Engineer: The target is the ferrous iron transporter FeoA-like domain-containing protein from Thermofilaceae.

Target sequence: MALSNRIPLLFAKPGSRVKVISFEGGRGSMRRLFELGVVPGEELRVVFNNAGPIVVERSGTRIAIGRGLAARIIVEVIE

Starting nanobody, numbered sequentially: QVQLQESGGGLVQAGGSLKLSCTASGLDNSDYLEGWFRQIARKKREFVASILSDGGIKNYLDSVKGRFIISRDDAKNTLYLQMNSLKPEDTAVYYCAAVPLRDRYSFGVRHMYWGQGTQVTVSS

Co-folded model of the target and the binder:
Amino acid sequence: MALSNRIPLLFAKPGSRVKVISFEGGRGSMRRLFELGVVPGEELRVVFNNAGPIVVERSGTRIAIGRGLAARIIVEVIE
Amino acid sequence: QVQLQESGGGLVQAGGSLKLSCTASGLDNSDYLEGWFRQIARKKREFVASILSDGGIKNYLDSVKGRFIISRDDAKNTLYLQMNSLKPEDTAVYYCAAVPLRDRYSFGVRHMYWGQGTQVTVSS
Repeated sequence: MALSNRIPLLFAKPGSRVKVISFEGGRGSMRRLFELGVVPGEELRVVFNNAGPIVVERSGTRIAIGRGLAARIIVEVIE
Repeated sequence: QVQLQESGGGLVQAGGSLKLSCTASGLDNSDYLEGWFRQIARKKREFVASILSDGGIKNYLDSVKGRFIISRDDAKNTLYLQMNSLKPEDTAVYYCAAVPLRDRYSFGVRHMYWGQGTQVTVSS
């Protein structure tokens, strides 16, 4: 796995598996992500990334993440 | 029709600098996440740097952090990548990319827009 696979979630292709690395944003956004289980170390699969909210799958459950928020979530692409 | 056009590539010796430009046309007035990717021969395209169109948040590939600077000129609708202290391993075709931040349910909206690429070659 290359060190170069860290990208904003909004750049991730549908079908990608990713690991949450960090988030750049305010405490309110952090709390929202924590409540959704989207925290550093968590693995997600990108289900949809098109014109609307990013849909990811976490442990079999689908979660919709707004595009502005997804642009601030840094993930490592693991396939 | 959205078009992204890179320029500024070329041949440079190790330790040198280049500044890449990406001029966009056809983008609406919404905010975008913009970035640079590169493709080293026989490898998958890899992320290099990104910037939110409001100029706030920048992210970099670890191996280029401190050497490359992403920036934007809103008046010219142009994205830049200043590449300093270039190494032979930076040799690649560099692509700019843009992704809308707003939900856009209009017909024909794409997840990501790409430029055609510009070659950067760093010799020993």

Analyst: Every structure and binding outcome here is a computed prediction, with nothing measured.

Engineer: The first round is R104Y, in the binder's CDR3. The arginine makes a backbone-to-backbone hydrogen bond with target A51. Does the mutant bind more or less avidly?

Analyst: Far less avidly, the prediction says, and it cannot be placed reliably on the target. Tyrosine has the same backbone groups, so the old contact doesn't explain the drop. The starting design remains the current lead.

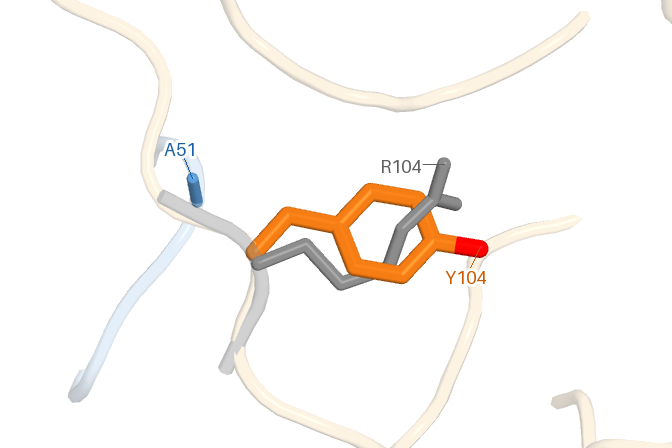
R104Y near target A51, with the old side chain gray, the new one orange and target residues blue. In every panel, a dashed line is a polar contact in that particular model; the text counts only contacts that most of the models share.

Engineer: Binder I57, in CDR2, rests against target E24 and R72. True or false: I57G binds less tightly than the current lead.

Analyst: False; predicted binding is roughly equal. Glycine gives up the side-chain contacts but forms a backbone hydrogen bond to E24, which may compensate. The lead keeps isoleucine.

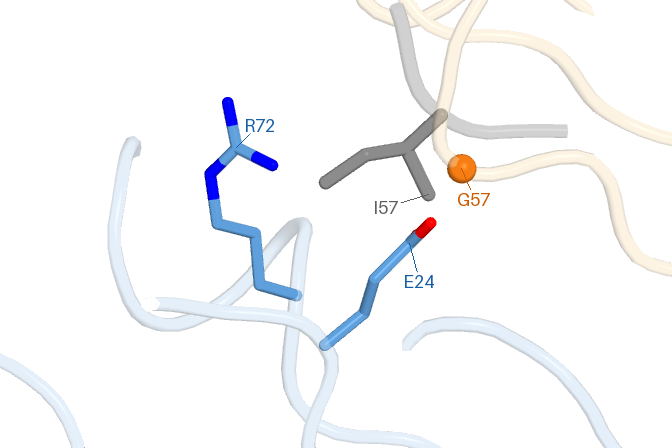
I57G with target E24 and R72.

Engineer: Also in CDR2, L52 leans on target R72. Does L52D make the binder stick better?

Analyst: No, predicted binding is much worse, with no dependable binding arrangement, so it is dropped. Aspartate beside arginine sounds attractive, but leucine probably covers the nonpolar part of R72's side chain, where a short, charged group would be costly to bury.

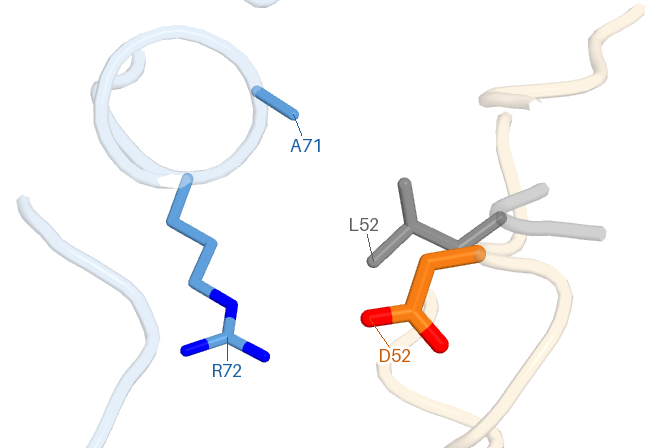
L52D with target A71 and R72.

Engineer: Consider Y105N in CDR3, where the tyrosine lies against target G52. Does it raise, lower or preserve binding?

Analyst: It preserves predicted binding. Asparagine makes no lasting target contact, and the salt bridge from binder K44 to target E79 also disappears. Neither the ring nor that bridge seems essential. The lead is unchanged.

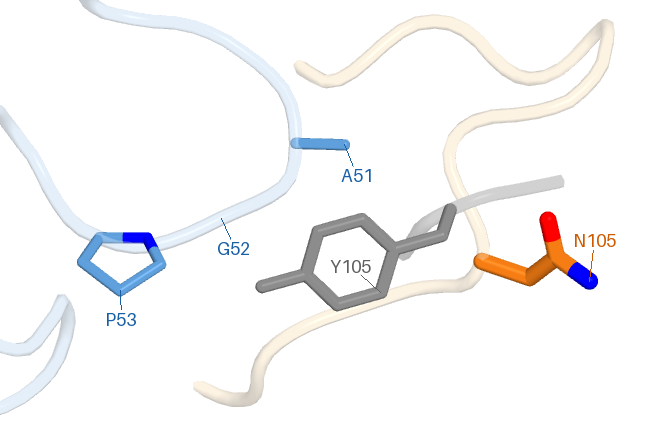
Y105N with target A51, G52 and P53.

Engineer: CDR3's V99 touches L10 and F11 on a target helix. After V99A, is binding more or less avid?

Analyst: More avid in the prediction, so V99A joins the lead. Alanine still touches both residues. Binder L101 gains a backbone-to-backbone hydrogen bond with target G68, and binder H111 gains a backbone hydrogen bond to target R67, although the K44 salt bridge goes. The smaller side chain probably lets CDR3 settle closer.

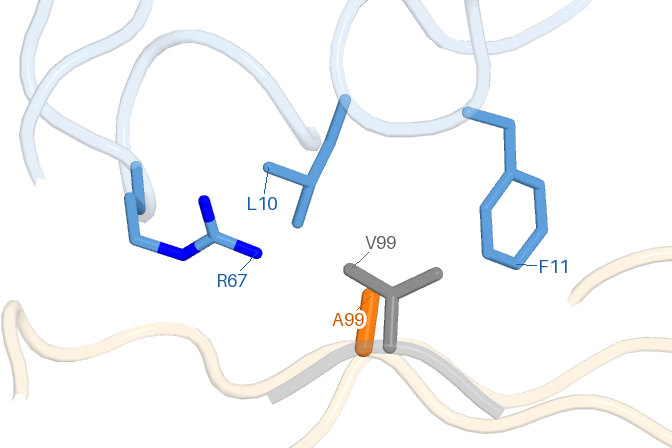
V99A with target L10, F11 and R67.

Engineer: Next come L33D and L101W together. L33, in CDR1, nestles against target P8, L10, F11 and A71, while CDR3's L101 has that backbone bond to G68. True or false: this variant binds less tightly.

Analyst: True; it is predicted to bind far less tightly, and no trustworthy complex emerges. Putting a charge into that hydrophobic patch is a plausible cause, but the bulky tryptophan could also disturb CDR3. Their effects can't be separated, and neither is kept.

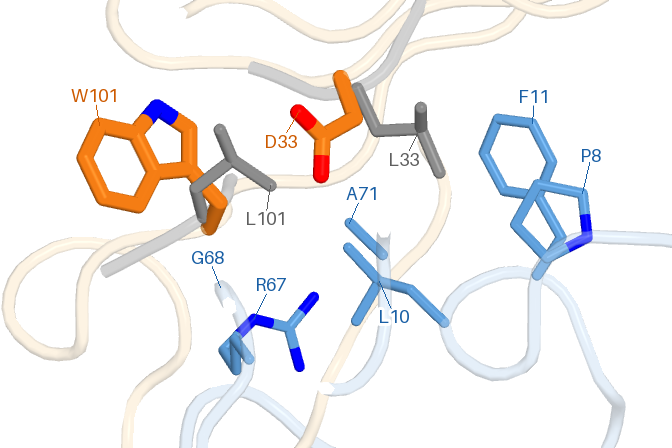
L33D and L101W laid onto the earlier design's pose, with target P8, L10, F11, R67, G68 and A71.

Engineer: Now L52F with R104T. The binder's leucine contacts target R72, and its arginine has the backbone bond to target A51. Does the pair improve binding?

Analyst: No, predicted binding stays about where it is, and so does the lead. F52 reaches target A71 as well as R72. T104 retains the backbone bond and also rests on A51, while binder D103 picks up target R67. Tolerating phenylalanine but not aspartate fits a nonpolar preference at position 52, though the accompanying mutation clouds the comparison.

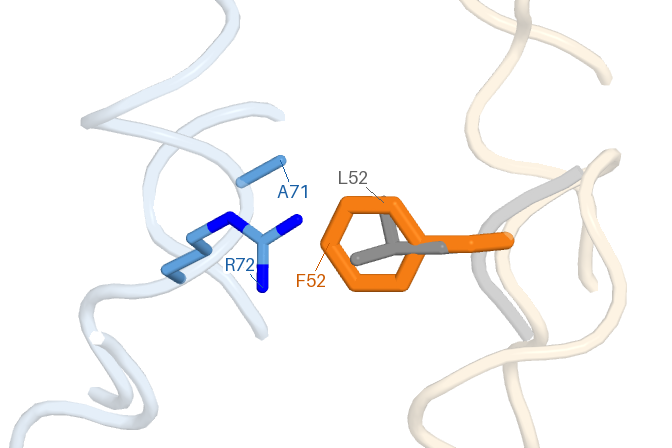
L52F with target A71 and R72.

Engineer: Consider R104Y again, now on the lead carrying V99A, where the arginine still bonds to target A51 through its backbone. Is binding raised, lowered or preserved?

Analyst: Preserved, as modelled, so the lead stands. Y104 has no persistent target contact, and binder L101 loses its bond to G68. Binder D103 shifts from target G52 to G66, and binder Y105 meets A51. The same mutation fares far worse in the starting design, so perhaps V99A helps the loop tolerate rearrangement.

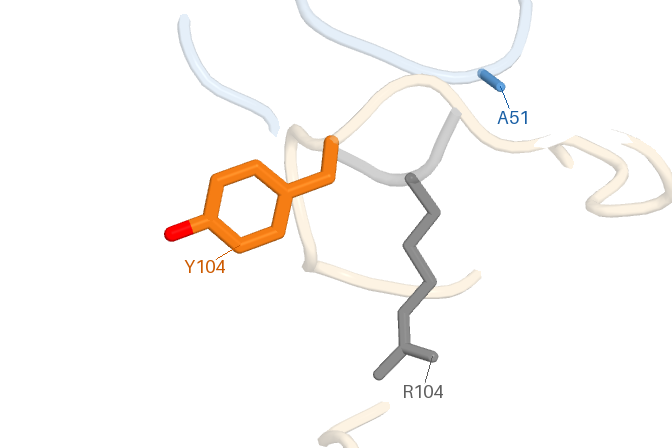
R104Y in the V99A design, with target A51.

Engineer: E34, in CDR1, only grazes target F11. After E34M, does the binder hold on more or less avidly?

Analyst: More avidly, by prediction, and E34M is carried forward. Methionine also just grazes F11, so the contacts don't explain the gain. Removing a charge near the hydrophobic patch may help, or methionine may suit the nanobody's own packing.

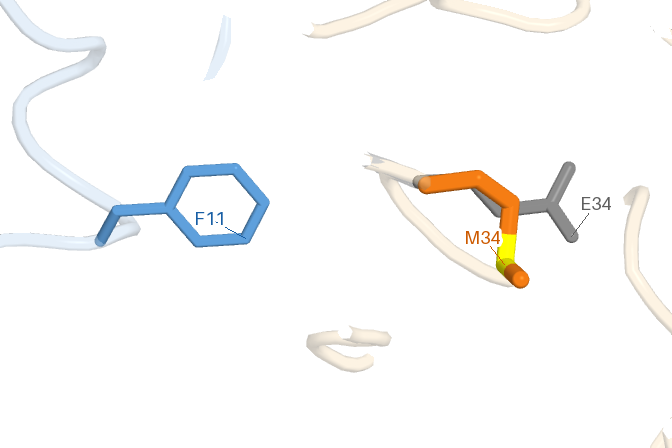
E34M with target F11.

Engineer: CDR3's M112 sits against target F11. True or false: M112E binds less tightly than the current lead.

Analyst: False; computed binding is about equal, and methionine stays. Glutamate hardly reaches F11. Binder F47 also loses F11, and binder H111 loses its hydrogen bond to the backbone of target N49, but binder A97 comes into contact with F11. Position 112 may be peripheral enough for a charge to point toward water.

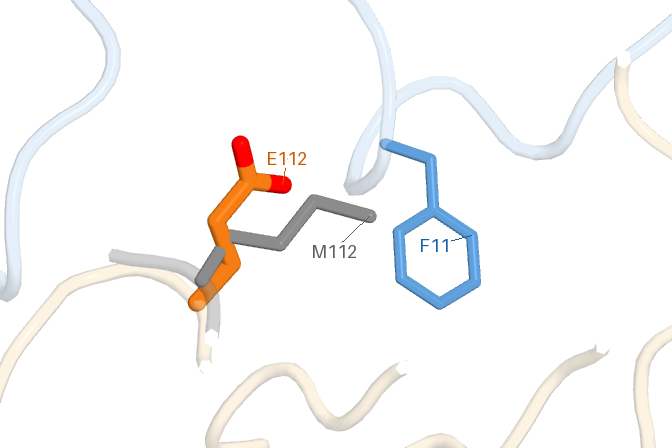
M112E with target F11.

Engineer: Binder S50, in CDR2, brushes target P8 and F11. Does S50Y make it stick better?

Analyst: No, predicted binding is much worse, and serine stays. Tyrosine does contact target P8, F11 and I74, but binder F47 loses P8 and binder N59 loses I74. The ring appears to wedge into space its neighbours need, displacing useful contacts.

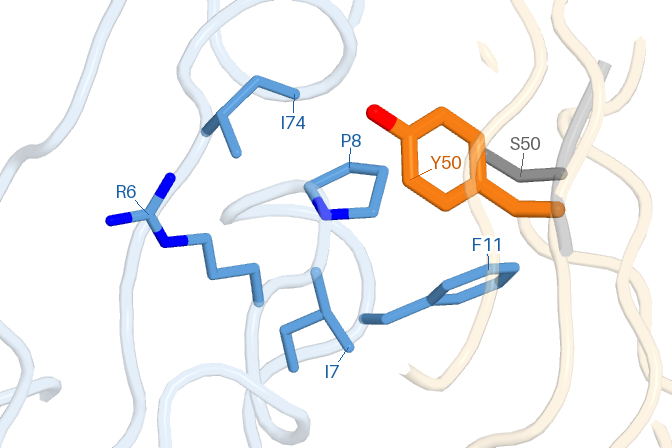
S50Y with target R6, I7, P8, F11 and I74.

Engineer: Consider M34L in CDR1, where methionine skims target F11. Does it raise, lower or preserve binding?

Analyst: It preserves predicted binding, and the lead keeps methionine. Leucine has the same marginal contact. This suggests that the earlier gain comes from replacing glutamate with something hydrophobic, with the exact shape mattering little.

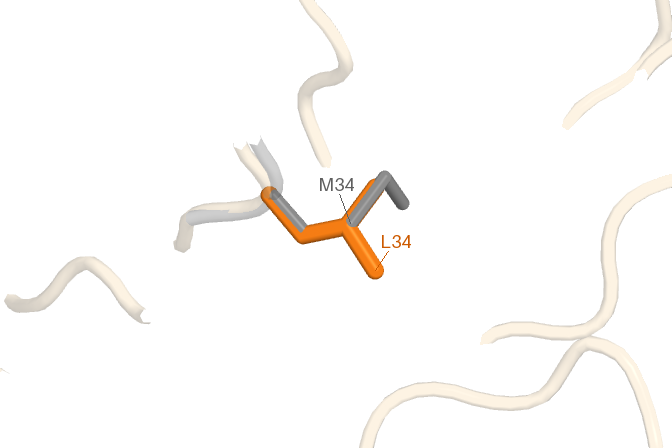
M34L, with no target residue close enough to be drawn.

Engineer: CDR3's H111 touches target N49 and N50, hydrogen-bonds to N49's backbone, and uses its own backbone to bond with target R67. After H111G, is binding more or less avid?

Analyst: More avid, the prediction indicates, and H111G enters the lead. Of those contacts, only the backbone bond to R67 survives. Histidine's bulk may cost more than its contacts repay, while glycine could let the loop approach closely or adopt a more comfortable backbone shape.

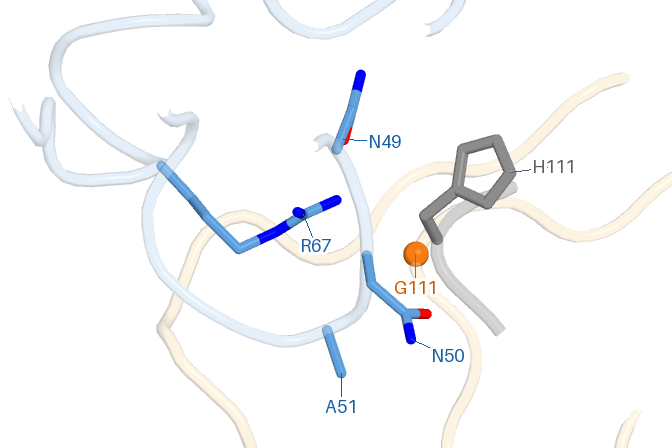
H111G with target N49, N50, A51 and R67.

Engineer: In this lead, binder S50 lies against target F11. True or false: S50N binds less tightly.

Analyst: True, it is predicted to bind less tightly, though the drop is smaller than with tyrosine. Asparagine contacts target P8 instead of F11, and binder P100 no longer rests against target R67. Both replacements are larger than serine, which suggests a tight space. Serine is retained.

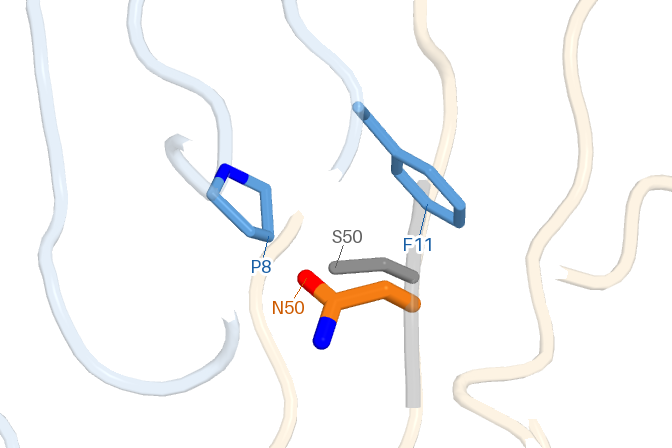
S50N with target P8 and F11.

Engineer: CDR3's G111 has its backbone hydrogen bond to target R67. Does G111L improve binding?

Analyst: No, predicted binding is far worse, so glycine stays. Leucine keeps that bond, but binder P100 loses its close fit against R67. Since glycine outperforms both histidine and leucine, a bulky side chain here probably interferes with how CDR3 seats.

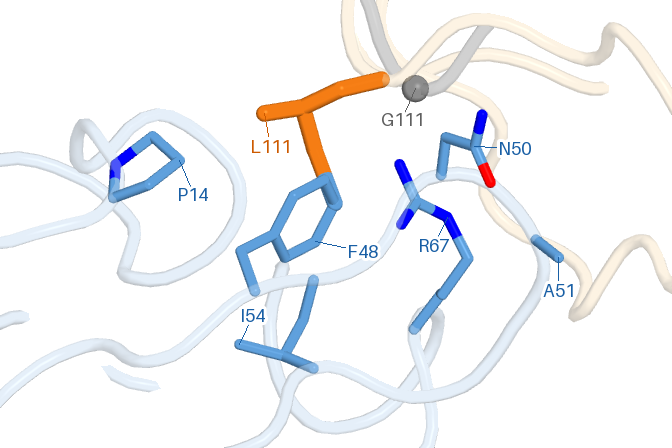
G111L with target P14, F48, N50, A51, I54 and R67.

Engineer: Consider R102S and Y105I together in CDR3. R102 lightly touches target A51 and R67, while Y105 lies over target G52 and P53. Is binding raised, lowered or preserved?

Analyst: Raised, in the prediction, and both join the lead. S102 just brushes R67, and I105 sits on A51 and G52. Binder D103 trades target G52 for G66, and binder G111 gains a backbone hydrogen bond to target N50, while R104 loses its bond to A51. Removing a positive charge near R67 could help, as could isoleucine's more compact shape, but neither mutation can be credited alone.

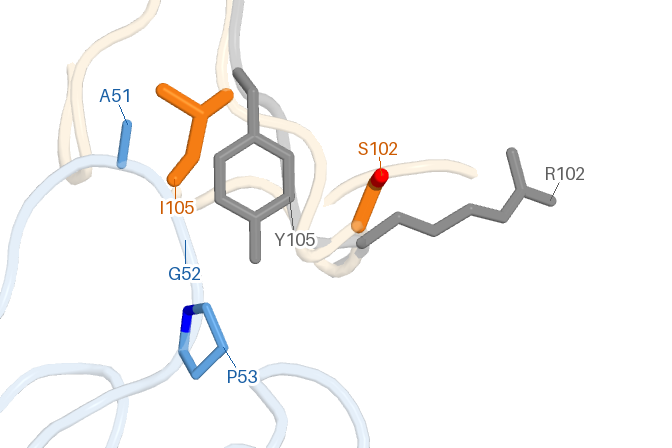
Y105I and R102S with target A51, G52 and P53.

Engineer: Now G35A with I105Y. G35, in CDR1, has only a glancing contact with target F11, and CDR3's I105 covers target A51 and G52. Is the pair more or less avid?

Analyst: Less avid, as predicted, so neither is kept. A35 now presses against F11, Y105 contacts A51 but not G52, and binder I57 regains target R72. The added methyl may crowd F11, or tyrosine may fit the target loop less well. This round can't distinguish the two.

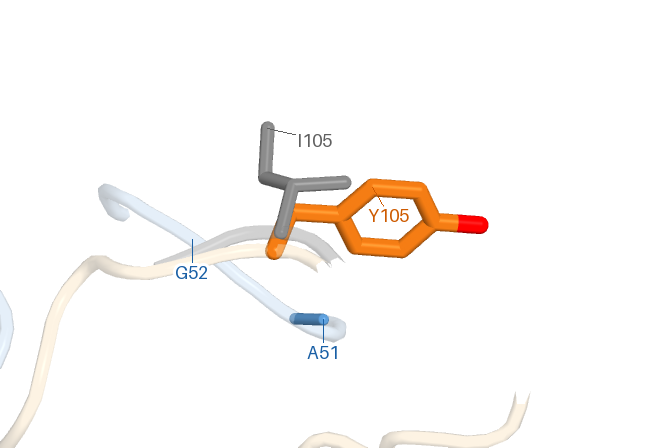
I105Y with target A51 and G52.

Engineer: Which design comes out best overall?

Analyst: The one carrying E34M, V99A, R102S, Y105I and H111G. Its predicted binding is far better than the starting design's, and its interface is modelled with confidence.

Final sequence: QVQLQESGGGLVQAGGSLKLSCTASGLDNSDYLMGWFRQIARKKREFVASILSDGGIKNYLDSVKGRFIISRDDAKNTLYLQMNSLKPEDTAVYYCAAAPLSDRISFGVRGMYWGQGTQVTVSS

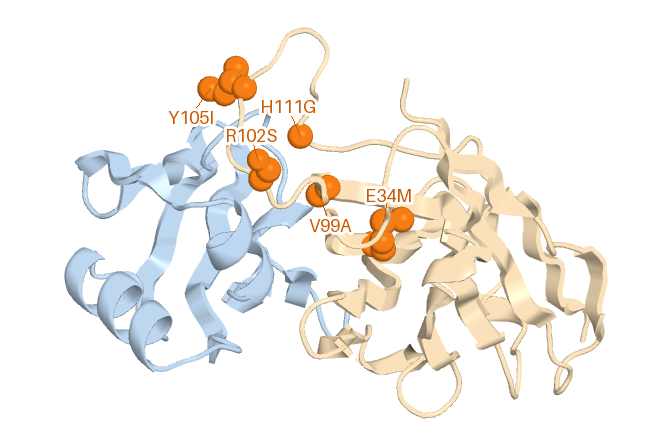
The whole final complex, with the target pale blue, the binder pale orange and side chains that differ from the start as orange spheres.

Engineer: What does this target want from a binder?

Analyst: The predictions favor a hydrophobic cradle around target P8, L10 and F11, built from binder L33, F37, F47 and a small A99. M112 contributes but appears replaceable. Nearby, they favor a small serine at binder position 50 and methionine or leucine at 34.

Around target R72, they favor a nonpolar residue at binder position 52, with the salt bridge coming from binder D54. Binder N59 hydrogen-bonds to target E24 and touches I74, while I57's side chain seems dispensable.

In CDR3, they favor a close fit held largely by backbone hydrogen bonds: binder P100 to target R67, L101 to G68, and G111 to N50 and R67. Binder D103 also bonds to R67's backbone. Glycine is preferred at 111, and S102 with I105 is favored as a pair.

The things to avoid are bulk at binder positions 50 and 111, aspartate at 52 and, less certainly, charge at 33 or 34. Around this target's F11 and R67, the predictions often favor making room for the binder to settle over adding larger side chains.